The binder, an antibody Fv, covered a patch of (R)-specific enoyl-CoA hydratase made of strands and neighbouring loops, where hydrophobic side chains lay among many charged ones. All structures and outcomes here were computational predictions, with no experimental check.

Target sequence: MTQVTNTPYEALEVGQTASYSKTVEERDIQLFAAMSGDHNPVHLDAEFAAATMFKERIAHGMFSGALISAAVACELPGPGTIYLSQQMSFQKPVKIGDILTVRLEILEKLPKFRVRIATRVFNQRDELVVDGEAEILAPRKQQAVTLPTLPTISIG

Starting binder: VH: QVQLVQSGAEVKKPGASVKVSCKASGYTFTIYPLHWVRQAPGQGLEWMGRINTFTGEAKYAPRLQDRVTMTRDTSTSTVYMELSSLRSEDTAVYYCARNVKFMFTNEYYWGQGTTVTVSS VL: DVVMTQSPLSLPVTLGQPASISCKSSQSLLDSDAGDYFNWFQQRPGQSPRRLIYEVSIRDSGVPDRFSGSGSGTDFTLKISRVEAEDVGVYYCMQGYLTPDTFGQGTRLEIK

Predicted structure:
Amino acid sequence: MTQVTNTPYEALEVGQTASYSKTVEERDIQLFAAMSGDHNPVHLDAEFAAATMFKERIAHGMFSGALISAAVACELPGPGTIYLSQQMSFQKPVKIGDILTVRLEILEKLPKFRVRIATRVFNQRDELVVDGEAEILAPRKQQAVTLPTLPTISIG
Amino acid sequence: QVQLVQSGAEVKKPGASVKVSCKASGYTFTIYPLHWVRQAPGQGLEWMGRINTFTGEAKYAPRLQDRVTMTRDTSTSTVYMELSSLRSEDTAVYYCARNVKFMFTNEYYWGQGTTVTVSS
Amino acid sequence: DVVMTQSPLSLPVTLGQPASISCKSSQSLLDSDAGDYFNWFQQRPGQSPRRLIYEVSIRDSGVPDRFSGSGSGTDFTLKISRVEAEDVGVYYCMQGYLTPDTFGQGTRLEIK
């Protein structure tokens, strides 16, 4: 069992950073489509996507949003964080095989445990894919949390 | 407006080192990598490398990787390129450049160039 | 390393006449996004380089419509439909898809 230790409000510093990386695999896009209901063929149908301006399948824009959520909730500040708001602007399409890195930076500590966080996503070429900012409630105390295991999930 | 302002001309002897600076303004320094390109007199352009201005990690042209070091200072929005063990063939104009590629915006900016002369 | 080979290396042209510059890569740039990283630059005497064309065929801001780019795979072309006096300089192709980034040798355009 893996434990993750959060960073409580009092320990957060402006300019503090964290990152989280994930390779985009076809099954990730299939799973996101299934859970979200977004079956747009530009994400799922290689022949359809080839005829678009993208020339191949692209990930859902909000797939990057899910990665930002994982970084905030599991990396910085980590467990106990409550998400309040998120602004995103989509800068570049994401393709299967891309390696996405979420980069978090603490911008400002606000009263009542609120924190503004820059939430940017970059690809393997260091190109900006998503620009954005979140506001969250930081954890009040330091905790070590055991991460749950997932059930076996099959596509078939 | 985006500006890349480089340090002044340098004259060096063989075996010395040179460090050229490139100060960026008009944008968020840490979200775009910076490249270095050089041009020997009467010759073409040679890519030297790029630096991720957020992490400080750099990738170098294989031909130069043993002699070039790129660093940055986020507090001054400045990138540095240091070339060691200088030879006469390192005489060139050295440029910093920024490439920005968005879905709806694609921009490329060059610094003014820094002349480095290596002579005995 | 991807070698970018330009031809001709020297291009004397009469004012008002067309000009064409070829750039060939040593490796095919056929991946669907490889063209996103193909550029043409112009360098006027005594100046820093200026990008003319990006993504193979898209003119950069402020570039006259007499400049056009085309190509795919290994073969790329820059055309100037009617050469003007201000077009004097050296033209470079560049690929940024495969590291290291590489430039062509340059084509020197002159008015004869």
């Amino acid at each position: 069992m893996t434990q993750v230790t959060n960073t409580p409000y009092e320990a957060l510093e402006v300019g503090q950073t964290a990152s989280y990386s994930k390779t985009v695999e076809e099954r990730d896009i299939q799973l996101f489509a299934a859970m979200s209901g977004d079956h747009n063929p530009v994400h799922l149908d290689a022949e359809f996507a080839a005829a678009t301006m993208f020339k191949e399948r692209i990930a859902h824009g909000m797939f990057s949003g899910a990665l930002i959520s994982a970084a905030v909730a599991c990396e910085l500040p980590g467990p106990g964080t409550i998400y309040l708001s998120q602004q995103m602007s989509f800068q570049k399409p994401v393709k299967i095989g891309d390696i996405l890195t979420v980069r978090l930076e603490i911008l400002e500590k606000l009263p009542k445990f609120r924190v503004r966080i820059a939430t940017r996503v970059f690809n393997q070429r260091d190109e900006l894919v998503v620009d954005g900012e979140a506001e969250i409630l930081a954890p009040r105390k330091q905790q070590a949390v055991t991460l749950p295991t997932l059930p076996t999930i099959s596509i078939g | 407006q985006v500006q890349l302002v480089q340090s002044g001309a340098e004259v060096k002897k063989p075996g010395a080192s040179v460090k050229v600076s490139c100060k960026a303004s008009g944008y968020t320094f840490t979200i775009y990598p910076l490249h270095w390109v050089r041009q020997a007199p009467g010759q073409g352009l040679e890519w030297m490398g790029r630096i991720n201005t957020f992490t400080g990690e750099a990738k170098y042209a294989p031909r130069l990787q043993d002699r070039v070091t790129m660093t940055r200072d986020t507090s001054t929005s400045t990138v540095y390129m240091e070339l060691s063990s200088l030879r006469s063939e390192d005489t060139a104009v050295y440029y910093c450049a920024r490439n920005v590629k968005f879905m709806f915006t694609n921009e490329y900016y060059w610094g003014q160039g820094t002349t480095v002369t290596v002579s005995s | 390393d991807v070698v970018m080979t330009q031809s001709p290396l020297s291009l004397p042209v009469t004012l008002g006449q067309p000009a064409s510059i070829s750039c060939k890569s040593s490796q095919s740039l056929l991946d669907s996004d490889a063209g996103d990283y193909f550029n043409w630059f112009q360098q006027r005497p005594g100046q820093s380089p200026r990008r003319l064309i990006y993504e193979v065929s898209i003119r950069d801001s402020g570039v006259p419509d007499r400049f056009s780019g085309s190509g795919s795979g290994t073969d790329f072309t820059l055309k100037i439909s009617r050469v003007e006096a201000e077009d004097v300089g050296v033209y470079y192709c560049m690929q940024g898809y495969l590291t290291p980034d590489t430039f062509g040798q340059g084509t020197r355009l002159e008015i004869k």

Binder residues are marked HC (heavy chain) or LC (light chain), and unmarked residues belong to the target. Numbering is sequential along each chain, not by an antibody scheme. The parent sequence means the best design at that point.

### Design 1

With HC Lys101Asn in CDR-H3, predicted affinity for the target rose. The lysine had sat near the target's Lys92, whereas asparagine made a backbone hydrogen bond to it. Removing the repulsion between positive charges probably helped, and the mutation was kept.

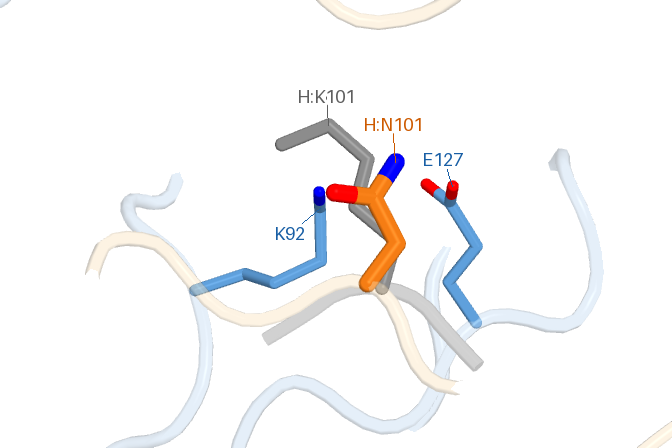
HC Lys101Asn beside Lys92 and Glu127, with the old side chain gray, the new one orange and target residues blue. These views use one predicted model apiece and draw its polar contacts as dashes; the discussion ignores those that don't recur across predictions.

### Design 2

As long as HC Tyr32Ser, Asn101Asp and Phe104Asn were included, the binder was expected to fall far short of the parent sequence. Previously HC Asn101 had bonded to Lys92 and HC Phe104 had rested against Met53. The mutant could not be placed reliably, so no new contacts could explain the loss, and it was dropped.

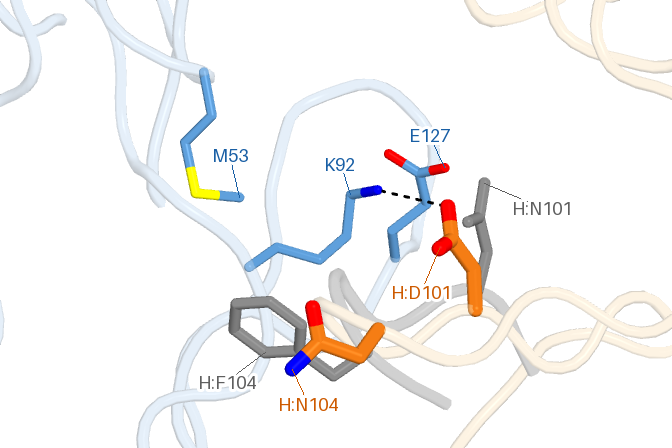
HC Asn101Asp and Phe104Asn with target Met53, Lys92 and Glu127.

### Design 3

Carrying HC Phe102Thr, HC Met103Phe and LC Asp36Tyr, the modelled complex appeared more stable than the parent's. HC Thr102 added a hydrogen bond to Gln91 that a phenylalanine side chain could not offer. HC Phe103 gave up methionine's contact with Met53 but lay against target Phe54 and the whole stretch from Phe90 to Pro93, a surface plausibly suited to a broad ring. LC Tyr36 only grazed the target. All three were kept, though their contributions could not be separated.

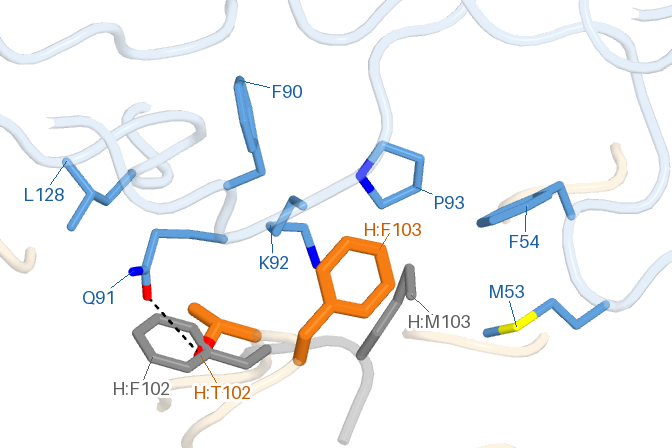
HC Met103Phe and Phe102Thr with target Phe54 and Phe90 through Pro93.

### Design 4

When the binder underwent HC Thr105Lys, LC Tyr36Asp and LC Ile58Asn, its complex was predicted to form more readily. HC 105 and LC 58 had no lasting target contact before or after, and the restored LC Asp36 merely brushed Lys95. Elsewhere, a repulsion between LC Asp31 and Glu56 disappeared, but so did a salt bridge from LC Asp33 to Lys95. The contacts left the gain unexplained, and this became the parent sequence.

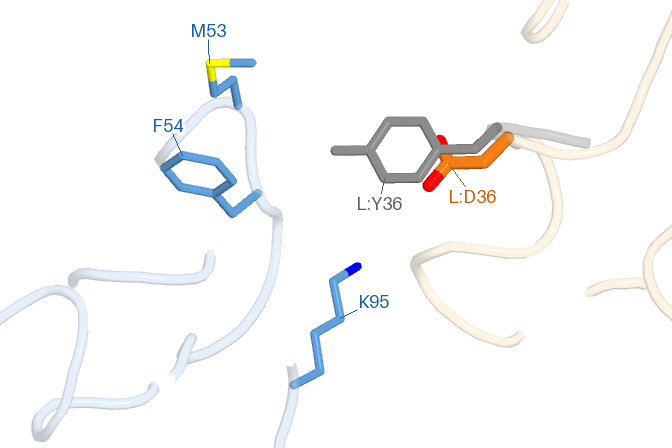
LC Tyr36Asp with target Met53, Phe54 and Lys95.

### Design 5

With HC Asn101Tyr, Phe103Tyr and Phe104Leu, computed affinity fell. Both tyrosines preserved the earlier contacts, but leucine lost the ring's packing against Ser89 and Gln91, and HC Thr102 lost its hydrogen bond. A looser CDR-H3 may have been the cost, and the parent sequence stood.

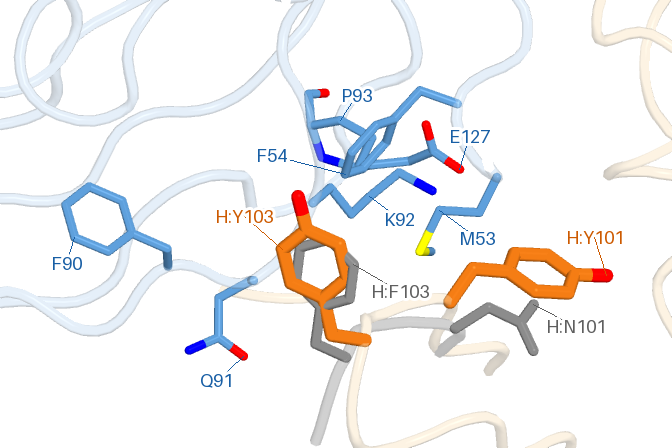
HC Phe103Tyr and Asn101Tyr with target Phe54, Gln91 and Lys92.

### Design 6

Provided it included HC Ile31Phe, Phe54Tyr and Thr102Asp, the binder was predicted to track the parent sequence closely. The pose shifted: HC Phe31 traded Phe122 for Leu128 and Asp131, HC Tyr54 hydrogen-bonded to Glu105, and HC Asp102 nearly let go of Gln91. Gains and losses apparently cancelled, and nothing was carried forward.

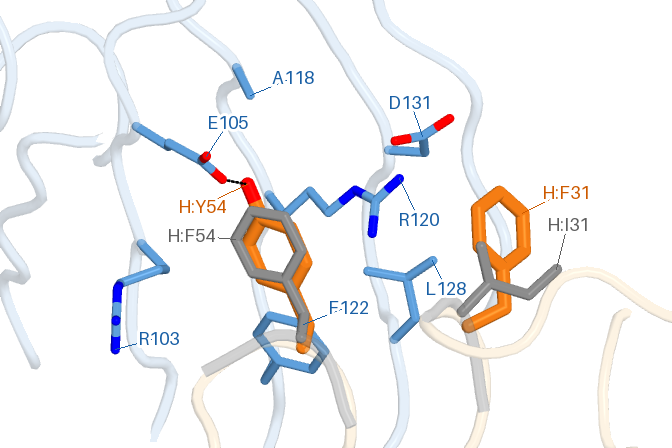
HC Ile31Phe and Phe54Tyr with target Glu105, Arg120 and Phe122, the old binder overlaid on the new pose.

### Design 7

Carrying HC Pro33Tyr, HC Phe54Tyr and LC Gly96Trp, the predicted complex looked far less stable than the parent's. HC Tyr54 kept the same partners, while HC Tyr33 pressed against Asp126 and LC Trp96 made a backbone hydrogen bond to Arg125. However, HC Arg50 lost its salt bridge to Asp126, and LC Tyr97 its packing against Arg125. The added bulk may have crowded this target loop, and the set was discarded.

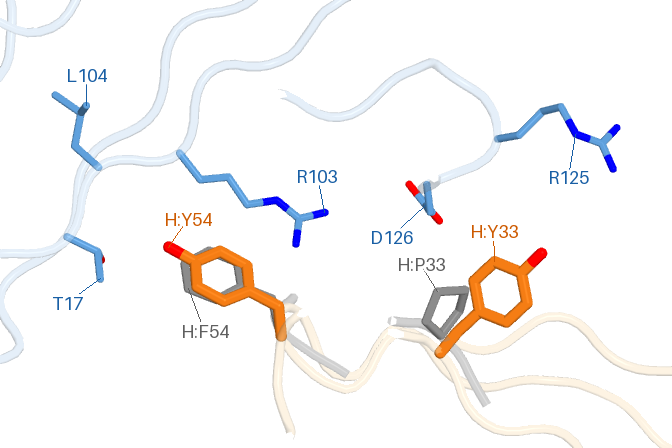
HC Phe54Tyr and Pro33Tyr with target Thr17, Arg103 and Asp126.

### Design 8

Once the binder took on HC Tyr32Arg, HC Phe103Tyr and LC Ser32Asp, its complex was expected to form much less readily. HC Arg32 scarcely reached Leu128, where the tyrosine had packed. LC Asp32 lost serine's hydrogen bond to Glu56, an unsuitable partner for another acid. HC Tyr103 held its contacts, so suspicion fell mainly on the other two, but none was kept.

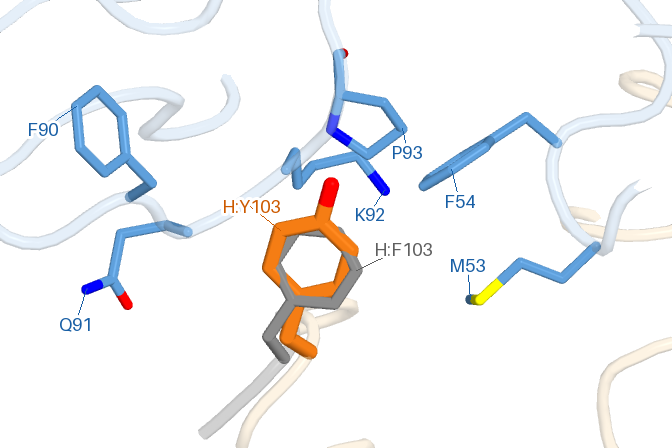
HC Phe103Tyr with target Phe54 and Phe90 through Pro93.

### Design 9

With HC Ile31Tyr alone, predicted affinity fell sharply. This CDR-H1 isoleucine had nestled against Arg120 and Phe122, whereas tyrosine reached Leu128 and hydrogen-bonded to Asp131. Meanwhile the bonds from HC Thr30 to Arg103 and HC Thr102 to Gln91 were lost. The new bond seemingly could not repay the wider disruption, so isoleucine stayed.

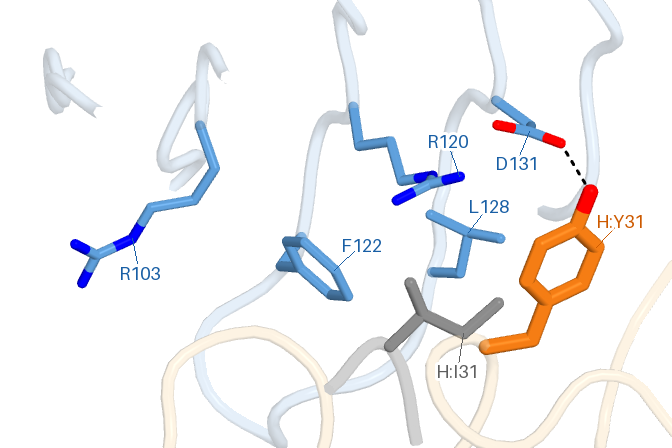
HC Ile31Tyr with target Arg120, Phe122, Leu128 and Asp131.

### Design 10

As long as HC Ile31Leu, HC Thr102Gln and LC Tyr37His were present, the binder was predicted to underperform the parent sequence. Each retained only part of a role: leucine touched Arg120 but not Phe122, glutamine met Gln91 without a hydrogen bond, and histidine bonded to Glu127 without packing against it. Any of these could have mattered, and all were dropped.

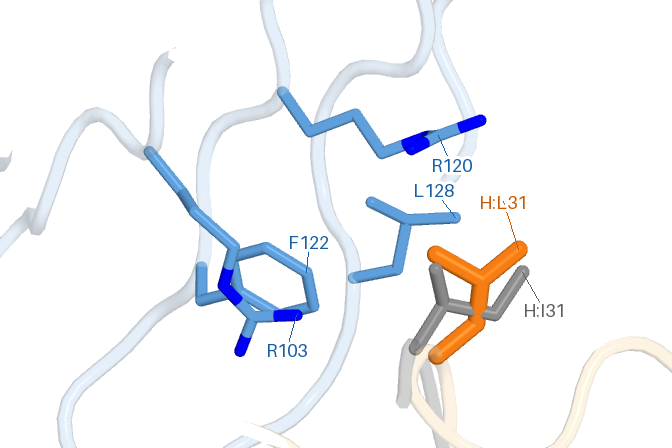
HC Ile31Leu with target Arg120 and Phe122.

### Design 11

Carrying HC Ile31Leu, HC Phe104Leu and LC Val56Ala, the computed complex appeared much less stable than the parent's. HC Leu31 again missed Phe122, and HC Leu104 again left Ser89 and Gln91. LC 56 engaged the target in neither form. Leucine seemed a poor fit at both HC sites, though neither was tested alone, and the parent sequence remained.

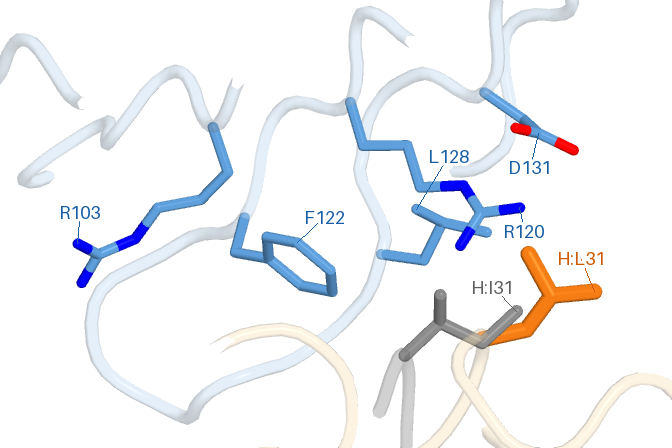
HC Ile31Leu with target Arg120, Phe122 and Leu128.

### Design 12

When the binder underwent HC Tyr32Met, its complex was predicted to form far less readily. Methionine made only glancing contact with Leu128, its neighbours HC Thr30 and Ile31 lost their holds on Arg103 and Phe122, and HC Thr102 lost its bond to Gln91. The tyrosine, which was retained, probably both covered Leu128 and braced CDR-H1.

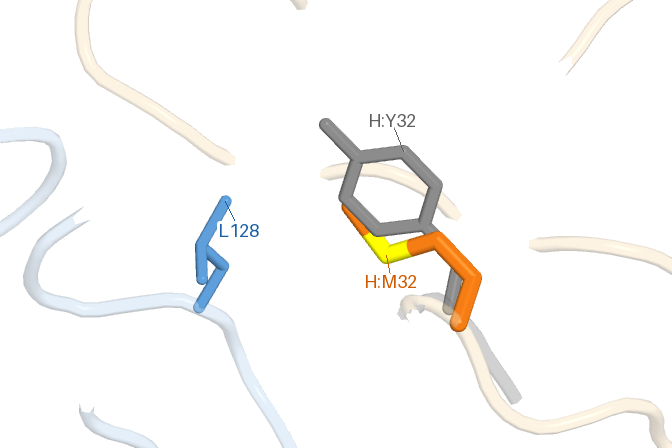
HC Tyr32Met with target Leu128.

### Design 13

With LC Tyr37Phe in CDR-L1, modelled affinity fell. The ring still lay against Arg125 and Glu127, but without the hydroxyl it could not hydrogen-bond to Glu127. This single change suggested that the bond mattered, and tyrosine stayed.

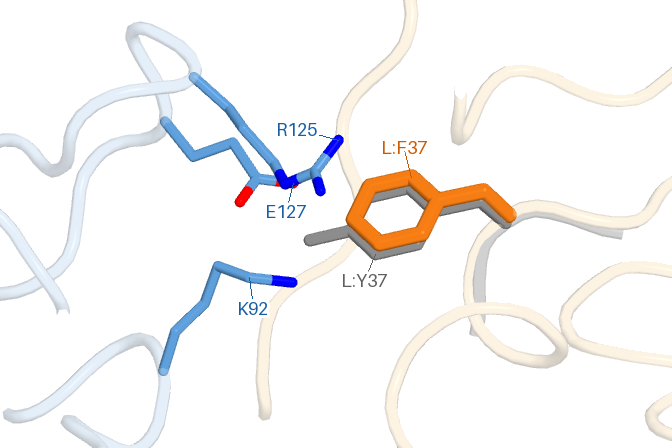
LC Tyr37Phe with target Arg125 and Glu127.

### Design 14

So long as it included HC Phe54Leu, LC Asp33Ser and LC Tyr37Phe, the binder was expected to trail the parent sequence badly. LC Ser33 replaced a repulsion with hydrogen bonding to Glu56, but LC Phe37 again lacked the Glu127 bond, and HC Leu54 exchanged Thr17 for Phe122. HC Thr30 and Thr102 also lost their bonds. The losses presumably outweighed any local relief, and the set was rejected.

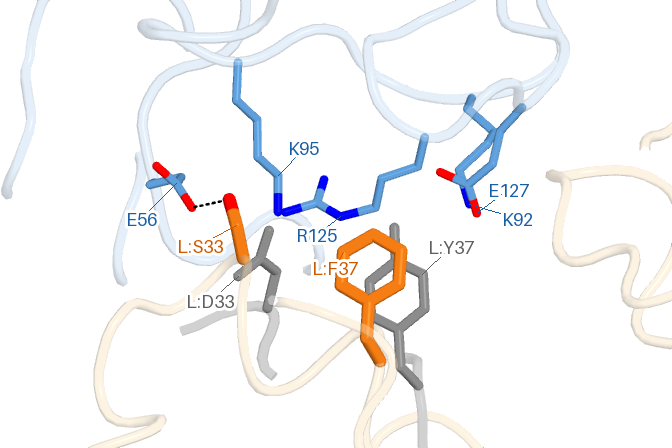
LC Tyr37Phe and Asp33Ser with target Glu56, Arg125 and Glu127.

### Design 15

Carrying HC Thr30Tyr, HC Arg50His and LC Tyr97Asp, the modelled complex appeared far less stable than the parent's. HC Tyr30 bonded to Glu105 instead of Arg103. The shorter, mostly neutral histidine lost the salt bridge to Asp126, and LC Asp97 kept the backbone bond to Arg125 but not the ring's packing. New salt bridges elsewhere apparently did not compensate, and none of the mutations was kept.

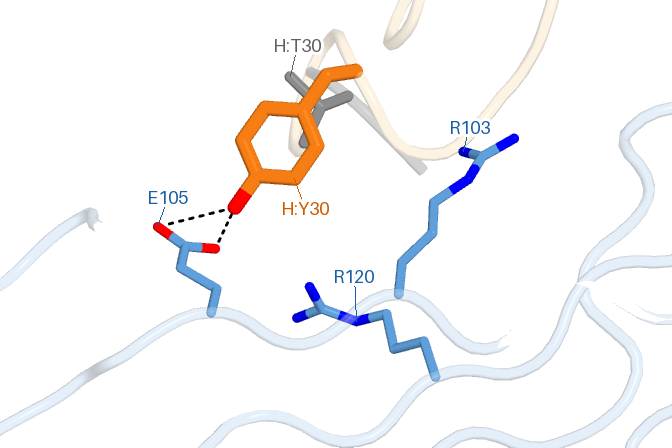
HC Thr30Tyr with target Arg103, Glu105 and Arg120.

### What the predictions favored

Design 4 was the best overall, with far stronger predicted binding than the start. It carried HC Lys101Asn, Phe102Thr, Met103Phe and Thr105Lys, plus LC Ile58Asn.

Final binder: VH: QVQLVQSGAEVKKPGASVKVSCKASGYTFTIYPLHWVRQAPGQGLEWMGRINTFTGEAKYAPRLQDRVTMTRDTSTSTVYMELSSLRSEDTAVYYCARNVNTFFKNEYYWGQGTTVTVSS VL: DVVMTQSPLSLPVTLGQPASISCKSSQSLLDSDAGDYFNWFQQRPGQSPRRLIYEVSNRDSGVPDRFSGSGSGTDFTLKISRVEAEDVGVYYCMQGYLTPDTFGQGTRLEIK

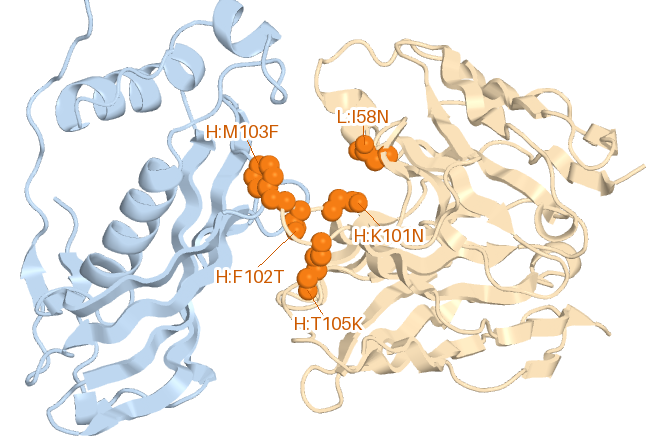
The whole final complex, with the target pale blue, the binder pale orange and side chains that differ from the start as orange spheres.

In CDR-H3, the predictions favored a neutral HC Asn101 beside Lys92, a small hydrogen-bonding HC Thr102 at Gln91, and phenylalanines at HC 103 and 104 along Ser89 to Pro93. In CDR-H1 they favored the branched HC Ile31 against Arg120 and Phe122, and the aromatic HC Tyr32 over Leu128. The charged loop from Arg125 to Glu127 was best met by HC Arg50 and Asn52 with LC Tyr37 and Tyr97, while HC Phe54 covered Thr17 and Arg103 and LC Ser32 bonded to Glu56.

The clearest things to avoid, each isolated by a single mutation, were lysine at HC 101, tyrosine at HC 31, methionine at HC 32 and loss of the LC Tyr37 hydroxyl. Combined mutations argued more tentatively against leucine at HC 31 or 104, an acid at LC 32, and extra bulk near Arg125 and Asp126.